# Replacements in a Minibinder Against a Bacterial Transcriptional Regulator

## The Covered Surface

The binder covers a patch of helix and loop on its target, where greasy, small polar and positively charged side chains lie close together. The target is a transcriptional regulator from Burkholderiales, and the sequence shown may be only one domain of it. The binder is an 89-residue minibinder built from helices.

Target sequence: MKLHTYLSQERGRAAMLARALRVKPPTISEWRRGVKRVPITQCLPIERATGGEVTRADLRDDWRTVWPDYKQKPSKRK

Starting binder sequence: SPGLSPEERERLRRAQEALEREAAEHVRDAFEEKAPPGEADPRKRLEALEEILRDLREDPAFKASAPSYQRGAREQAREMLREARAALQ

Backbone model:
């Protein structure tokens, strides 16, 4: 799911990501709003911290170029 | 790459070059965070660059990234290391 959607589902998720990634809360807000692109080095940490709910493909539209060996994931809700 | 049109190959090349630039920018930004603009000591600047390189080598997110991204980061860090080492000479 998109980062914005994930952060909207439950209070405290933005604070959890900021702690897990060791980034300041304004950084999470900038990514959520799309004001700044999520850095390539943060995409896998976000994917892991969200239990795969927000994937690298959700975070960057150039994911096929950035991670050429990354397989398209099967549906997570099957 | 076999099977791509000339236009598709050019778009891929540009995308790879954009990744190299993004990687170089990332290395520069990480360095400025560890050695703020007021830091002039060449030894401290060298230590910051060595820490960045160590962190990248061990970072699963970096290791999973495209060869062009990894190449861009390594080339930028090597260039900055050469400059920092020369300043100690």
């Amino acid at each position: 799911m998109k980062l914005h959607t994930y952060l909207s589902q439950e209070r405290g998720r933005a604070a959890m990501l900021a702690r897990a990634l060791r980034v300041k809360p304004p950084t999470i807000s900038e990514w959520r709003r799309g004001v700044k692109r999520v850095p390539i080095t943060q995409c896998l940490p976000i994917e892991r911290a969200t239990g795969g709910e927000v994937t690298r493909a959700d975070l960057r539209d150039d994911w096929r170029t950035v991670w050429p060996d990354y397989k398209q994931k099967p549906s997570k809700r099957k | 790459s076999p099977g791509l049109s000339p236009e598709e190959r050019e778009r891929l090349r540009r995308a790879q070059e954009a990744l190299e630039r993004e990687a170089a920018e990332h290395v520069r930004d990480a360095f400025e965070e560890k050695a703020p603009p007021g830091e002039a000591d060449p030894r401290k600047r060298l230590e910051a660059l060595e820490e960045i390189l160590r962190d990248l080598r061990e970072d699963p997110a970096f290791k999973a990234s495209a060869p062009s991204y990894q190449r861009g980061a390594r080339e930028q860090a090597r260039e900055m290391l050469r400059e920092a080492r020369a300043a100690l000479q």

In the starting model, binder Leu19 packed on target Thr65 and Val66, while binder Glu22 packed on target Ile40 and formed a salt bridge with target Arg60. Binder His26 and Ala61 met target Thr41, and Ala61 also reached Leu44. Binder Tyr69 packed on Ile40, and the backbone of binder Ala66 hydrogen-bonded to the backbone of target Val66.

Structures and outcomes alike were computed, and no experiment has yet tested them. Each round was compared with the working design, and its replacements were carried forward only if the variant was predicted to be better.

## Helix 1 and Its Partners at Ile40, Thr41 and Arg60

Round 1 combined His26 to Lys with Ala61 to Pro. In the binder, His26 on helix 1 packed on target Thr41, and Ala61 on helix 3 packed on Thr41 and Leu44. For the double variant, the predicted binding affinity declined, and the working design stayed as it was. The model gave no placement of the new side chains that could be trusted. Proline generally fits poorly inside a helix, which may have contributed, but the two effects cannot be separated.

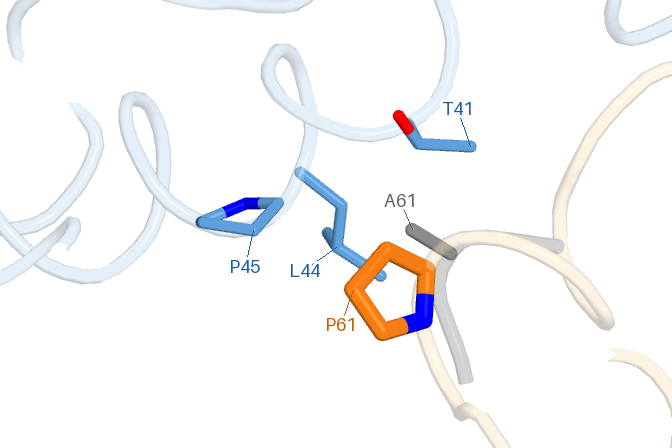
Binder Ala61 to Pro, laid onto the earlier design's pose, near target Thr41, Leu44 and Pro45; the old side chain is gray, the new one orange and the target's residues blue. Dashes in these pictures mark polar contacts in a single prediction; the text counts only contacts that most of the models share.

Round 2 combined Glu22 to Met with Pro60 to Asp. Glu22 held the salt bridge to target Arg60 and packed on Ile40; Pro60, on helix 3, made only slight contact with Leu44. Carrying both replacements, the binder was predicted to be greatly impaired in binding relative to the working design, which was kept. The modelled interface was too uncertain to read contacts from. Methionine has no charge to offer Arg60, a likely part of the loss.

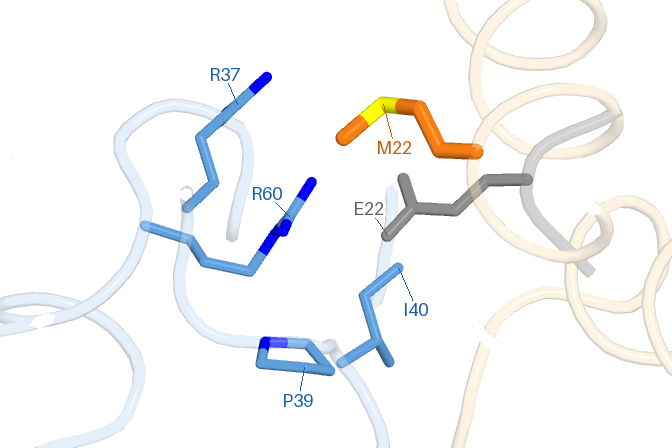
Binder Glu22 to Met, with target Arg37, Pro39, Ile40 and Arg60.

Round 3 combined Leu19 to Met with Ser65 to Phe. Leu19 packed on target Thr65 and Val66, and Ser65, in a binder loop, lightly touched Ile40, Val66 and Trp67. With these replacements, the binder was predicted to grip the target far worse, so neither was kept. No reliable pose emerged. Phenylalanine is much bulkier than serine and may have crowded the loop, though the methionine could equally be at fault.

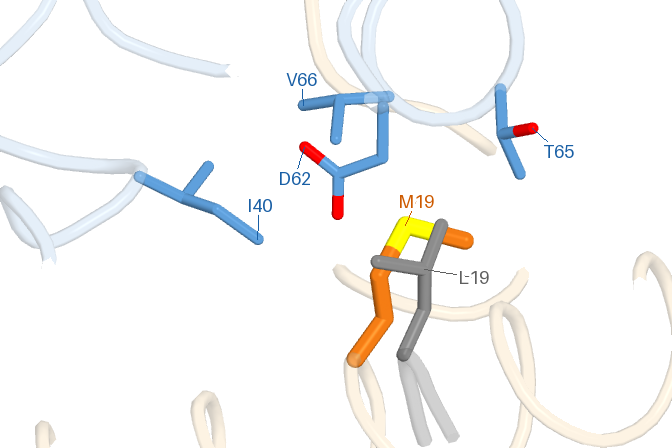
Binder Leu19 to Met, with target Ile40, Asp62, Thr65 and Val66.

Round 4 combined Glu22 to Gln with Tyr69 to Leu. Both original side chains packed on target Ile40, and Glu22 also paired with Arg60. The interface after the two replacements was predicted to be much less stable, and the working design was unchanged. Its contacts could not be assigned with confidence. Glutamine is close to glutamate in size but neutral, so losing the charge is a plausible cause; the simultaneous loss of the tyrosine ring leaves that open.

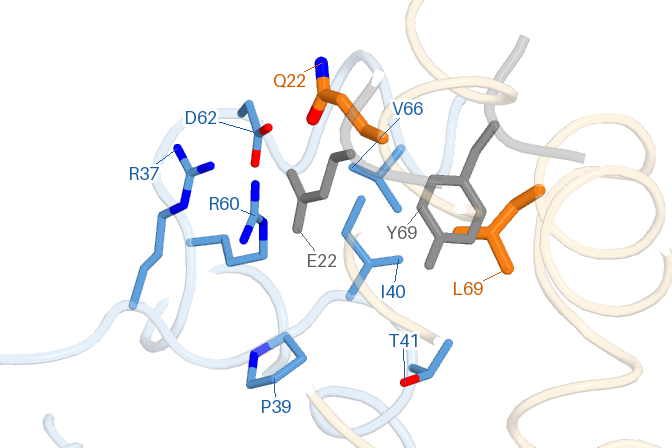
Binder Glu22 to Gln and Tyr69 to Leu, with target Arg37, Pro39, Ile40, Thr41, Arg60, Asp62 and Val66.

Round 5 combined His26 to Phe with Glu39 to Asp. His26 packed on target Thr41, while Glu39, in a binder loop, had no steady contact with the target. Model output for the pair was improved binding to the target, and both replacements entered the working design. Phe26 still packed on Thr41, and Asp39 remained out of contact. The larger, greasier ring may suit this spot better than histidine, although the share owed to Asp39 is unknown.

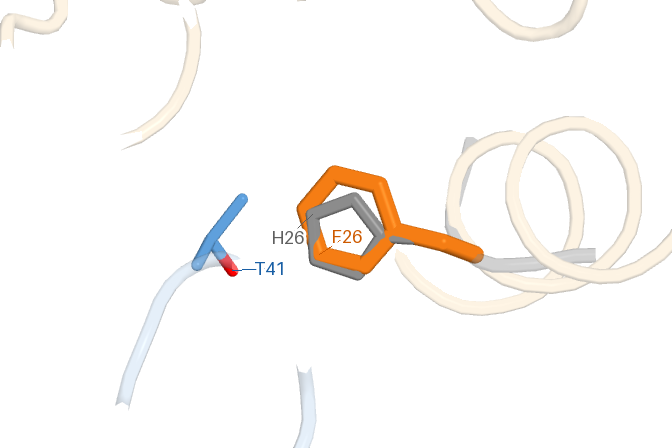
Binder His26 to Phe, with target Thr41.

## Helix 4 and the Thr41 and Thr65 Contacts

Round 6 combined Arg74 to Lys with Ala84 to Val, both on binder helix 4 and neither in steady contact with the target. Logged for this pair was a much worse predicted affinity for the target, and Arg74 and Ala84 were retained. The model no longer settled on a dependable pose. The contacts do not explain so large a drop.

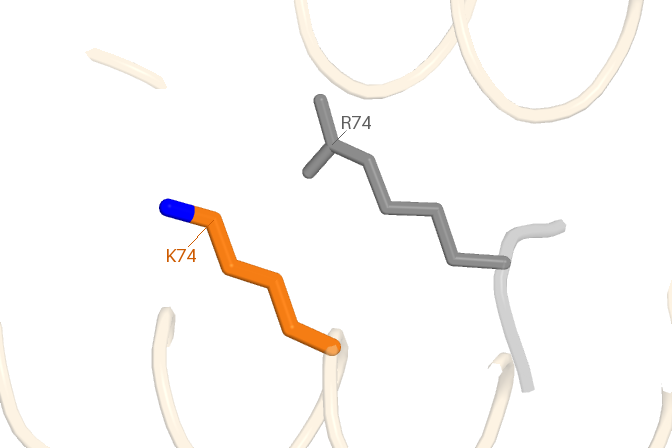
Binder Arg74 to Lys, laid onto the earlier design's pose, with no target residue close enough to be drawn.

Round 7 tested Ala15 to Val alone. Ala15, on helix 1, lightly touched target Thr65. For the Val15 variant, the predicted binding affinity declined sharply, and alanine stayed. The resulting pose was not trustworthy. Valine is bulkier, so crowding beside Thr65 is a reasonable guess.

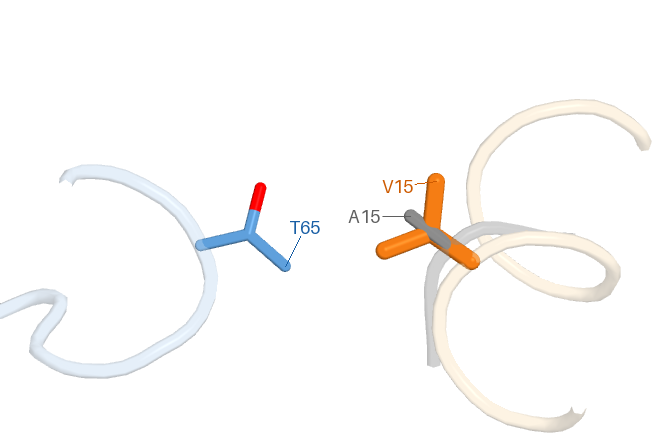
Binder Ala15 to Val, with target Thr65.

Round 8 tested Phe26 to Gly, removing the side chain that packed on target Thr41. Carrying Gly26, the binder was predicted to be impaired in binding relative to the working design, which kept Phe26. Gly26 had no steady contact with the target. With no side chain, glycine could not replace the packing on Thr41, a likely reason for the decline.

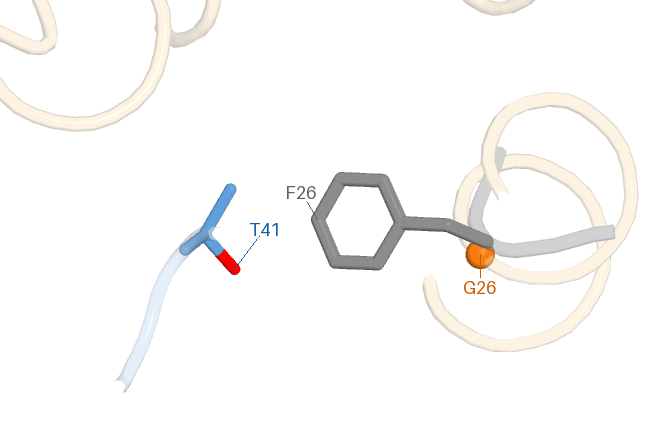
Binder Phe26 to Gly, with target Thr41.

Round 9 tested Leu19 to Phe alone, at the position that packed on target Thr65 and Val66. With Phe19, the binder was predicted to grip the target far worse, and Leu19 remained. The new ring could not be placed confidently. It is larger and more rigid than leucine's side chain and may not fit the same space.

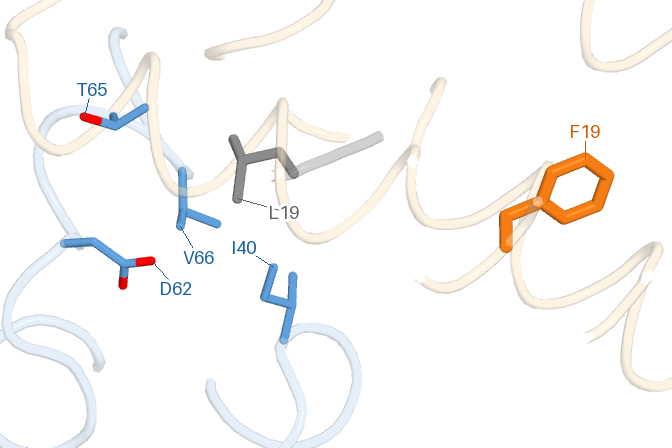
Binder Leu19 to Phe, laid onto the earlier design's pose, with target Ile40, Asp62, Thr65 and Val66.

## Helix 1, Helix 2 and the Arg60 Salt Bridge

Round 10 combined Leu12 to Glu on helix 1 with Leu46 to Glu on helix 2. Neither leucine had steady contact with the target. The interface after these replacements was predicted to be more stable, and both joined the working design. Glu12 now brushed target Thr65, while Glu46 made no steady contact. Added negative charge may suit a target rich in arginine and lysine, but the contacts do not show which glutamate mattered.

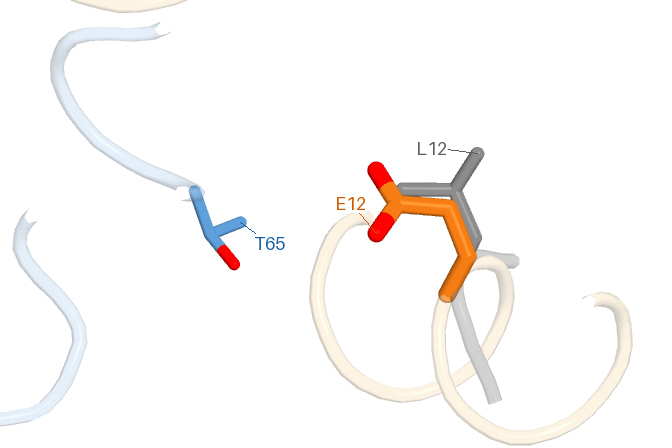
Binder Leu12 to Glu, with target Thr65.

Round 11 combined Leu19 to Phe with Asp59 to Tyr. Leu19 packed on target Thr65 and Val66; Asp59, in a binder loop, lightly touched Thr41. Model output for the pair was strongly impaired binding to the target, and the working design was retained. No pose was firm enough to describe. As when Phe19 was tested alone, the larger ring may fit poorly; the effect of Tyr59 was not isolated.

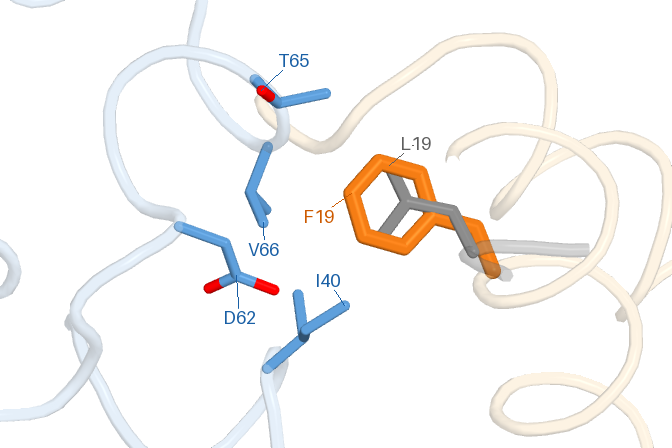
Binder Leu19 to Phe, with target Ile40, Asp62, Thr65 and Val66.

Round 12 tested Glu22 to Ile alone. Glu22 packed on target Ile40 and paired with Arg60, while also lying near the like-charged Asp62. Logged for Ile22 was a much worse predicted affinity for the target, and Glu22 was kept. The new contacts were unclear. Isoleucine is greasy enough to meet Ile40 but cannot pair with Arg60, which suggests that the charge matters despite the nearby aspartate.

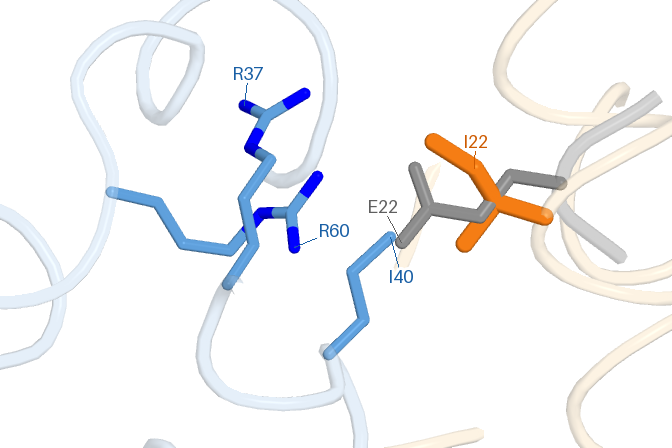
Binder Glu22 to Ile, with target Arg37, Ile40 and Arg60.

## Helix 3 Beside Leu44 and Trp67

Round 13 tested Ala64 to Ile alone. Ala64, on helix 3, made slight contact with target Leu44, Val66 and Trp67. For the Ile64 variant, the predicted binding affinity improved, and the replacement was carried forward. Ile64 packed on Leu44 and Trp67, and binder Ala61 gained packing on target Pro45. A larger hydrophobic side chain probably covers this greasy area better than alanine's single methyl group.

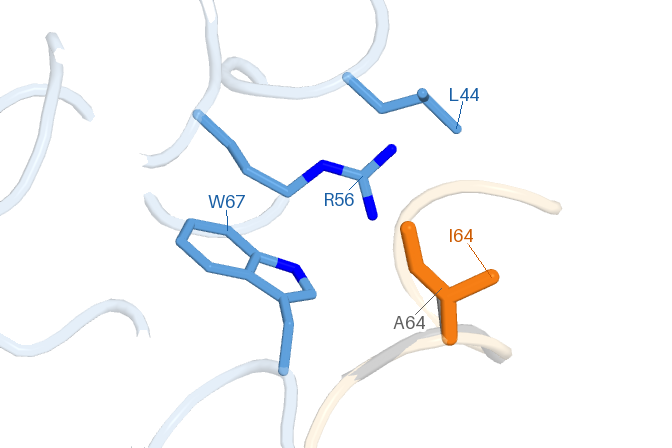
Binder Ala64 to Ile, with target Leu44, Arg56 and Trp67.

Round 14 tested Phe62 to Met alone. Phe62, on helix 3, packed on target Thr41. Carrying Met62, the binder was predicted to be greatly impaired in binding relative to the working design, which kept Phe62. The binder adopted a different pose, and Met62 had no steady target contact. Methionine lacks the aromatic ring, which may be needed to hold the original arrangement.

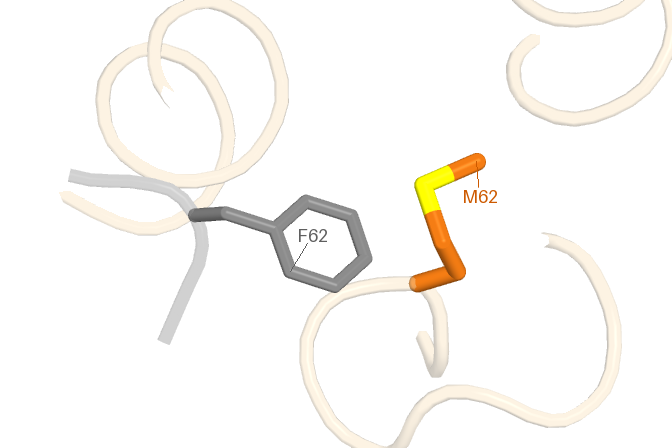
Binder Phe62 to Met, with the old binder laid onto the new pose and no target residue close enough to be drawn.

Round 15 combined Glu22 to Phe with Phe62 to Tyr. Glu22 still packed on target Ile40 and paired with Arg60, near Asp62, and Phe62 packed on Thr41. With both replacements, the binder was predicted to grip the target far worse, and neither was adopted. The pose was again unreliable. Phe22 has no charge for Arg60, a probable contributor; whether Tyr62 did harm cannot be told.

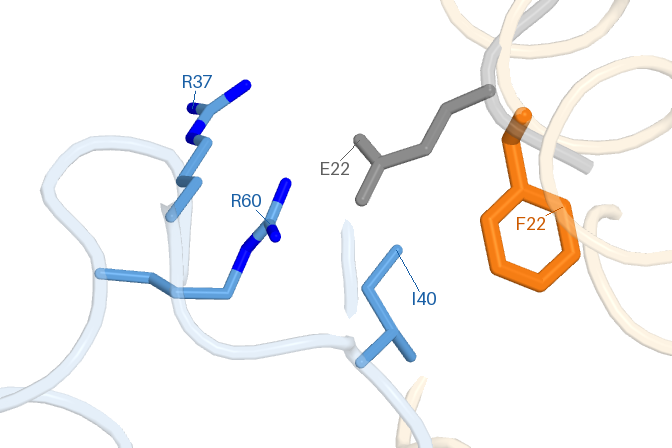
Binder Glu22 to Phe, laid onto the earlier design's pose, with target Arg37, Ile40 and Arg60.

Round 16 combined Phe26 to Val with Tyr69 to Phe. Phe26 packed on target Thr41, and Tyr69 packed on Ile40. The interface after these replacements was predicted to be less stable, and the working design was not altered. Val26 made only slight contact with Thr41. Phe69 packed on both Ile40 and Thr41, but binder Ala61 lost its packing on Leu44 and Pro45. The smaller Val26 may have left Thr41 less well covered, though the pairing prevents a firm assignment.

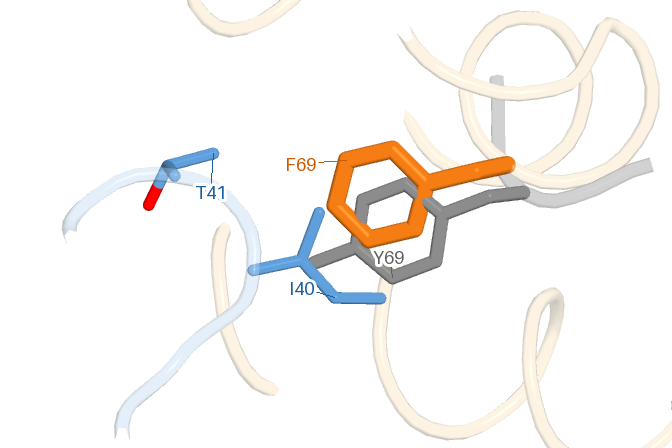
Binder Tyr69 to Phe, with target Ile40 and Thr41.

Round 17 tested Ile64 to Glu alone, at the side chain packing on target Leu44 and Trp67. Model output for Glu64 was strongly impaired binding to the target, and Ile64 stayed. Glu64 formed salt bridges with target Arg48 and Arg56 but gave up the greasy packing. The new charge pairs apparently did not make up for that loss.

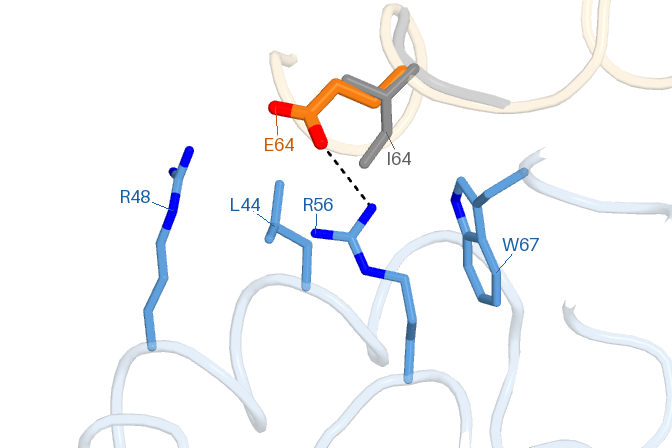
Binder Ile64 to Glu, with target Leu44, Arg48, Arg56 and Trp67.

## The Complete Interface

The best design overall was the working design from round 13. It differs from the start by Glu12, Phe26, Asp39, Glu46 and Ile64, and was predicted to bind far better than the starting binder, with a confidently modelled interface.

Final binder sequence: SPGLSPEERERERRAQEALEREAAEFVRDAFEEKAPPGDADPRKREEALEEILRDLREDPAFKISAPSYQRGAREQAREMLREARAALQ

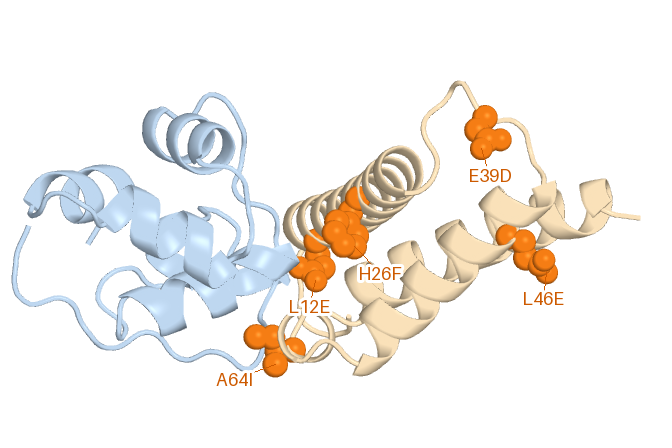
The whole final complex, with the target in pale blue, the binder in pale orange and the side chains that differ from the start as orange spheres.

## What This Target Wants From a Binder

The predictions favor a greasy interface anchored by one well-placed negative charge. At position 22 they favor glutamate, which pairs with target Arg60 beside Ile40. Every neutral replacement fared far worse, including isoleucine on its own.

At position 19 they favor leucine against target Thr65 and Val66. Phenylalanine failed there even alone, while methionine was tried only alongside another change. At nearby position 15, small alanine is favored over valine.

Over target Thr41, a ring at position 26 is favored: removing it was costly, and valine looked weaker, though in a paired test. Phenylalanine at position 62 is clearly favored over methionine, while tyrosine there remains unresolved. At position 64, the predictions favor a hydrophobic side chain of isoleucine's size against Leu44 and Trp67. Glutamate is best avoided there, even with arginines in reach.

Other lessons are less certain. Tyrosine at position 69 and alanine at position 61 belong to the favored interface, but their replacements were tested only in pairs. The gain from Glu12 and Glu46 was likewise shared. Residues without target contact still deserve care, since the paired changes at positions 74 and 84 were predicted to be very harmful for reasons the contacts do not reveal.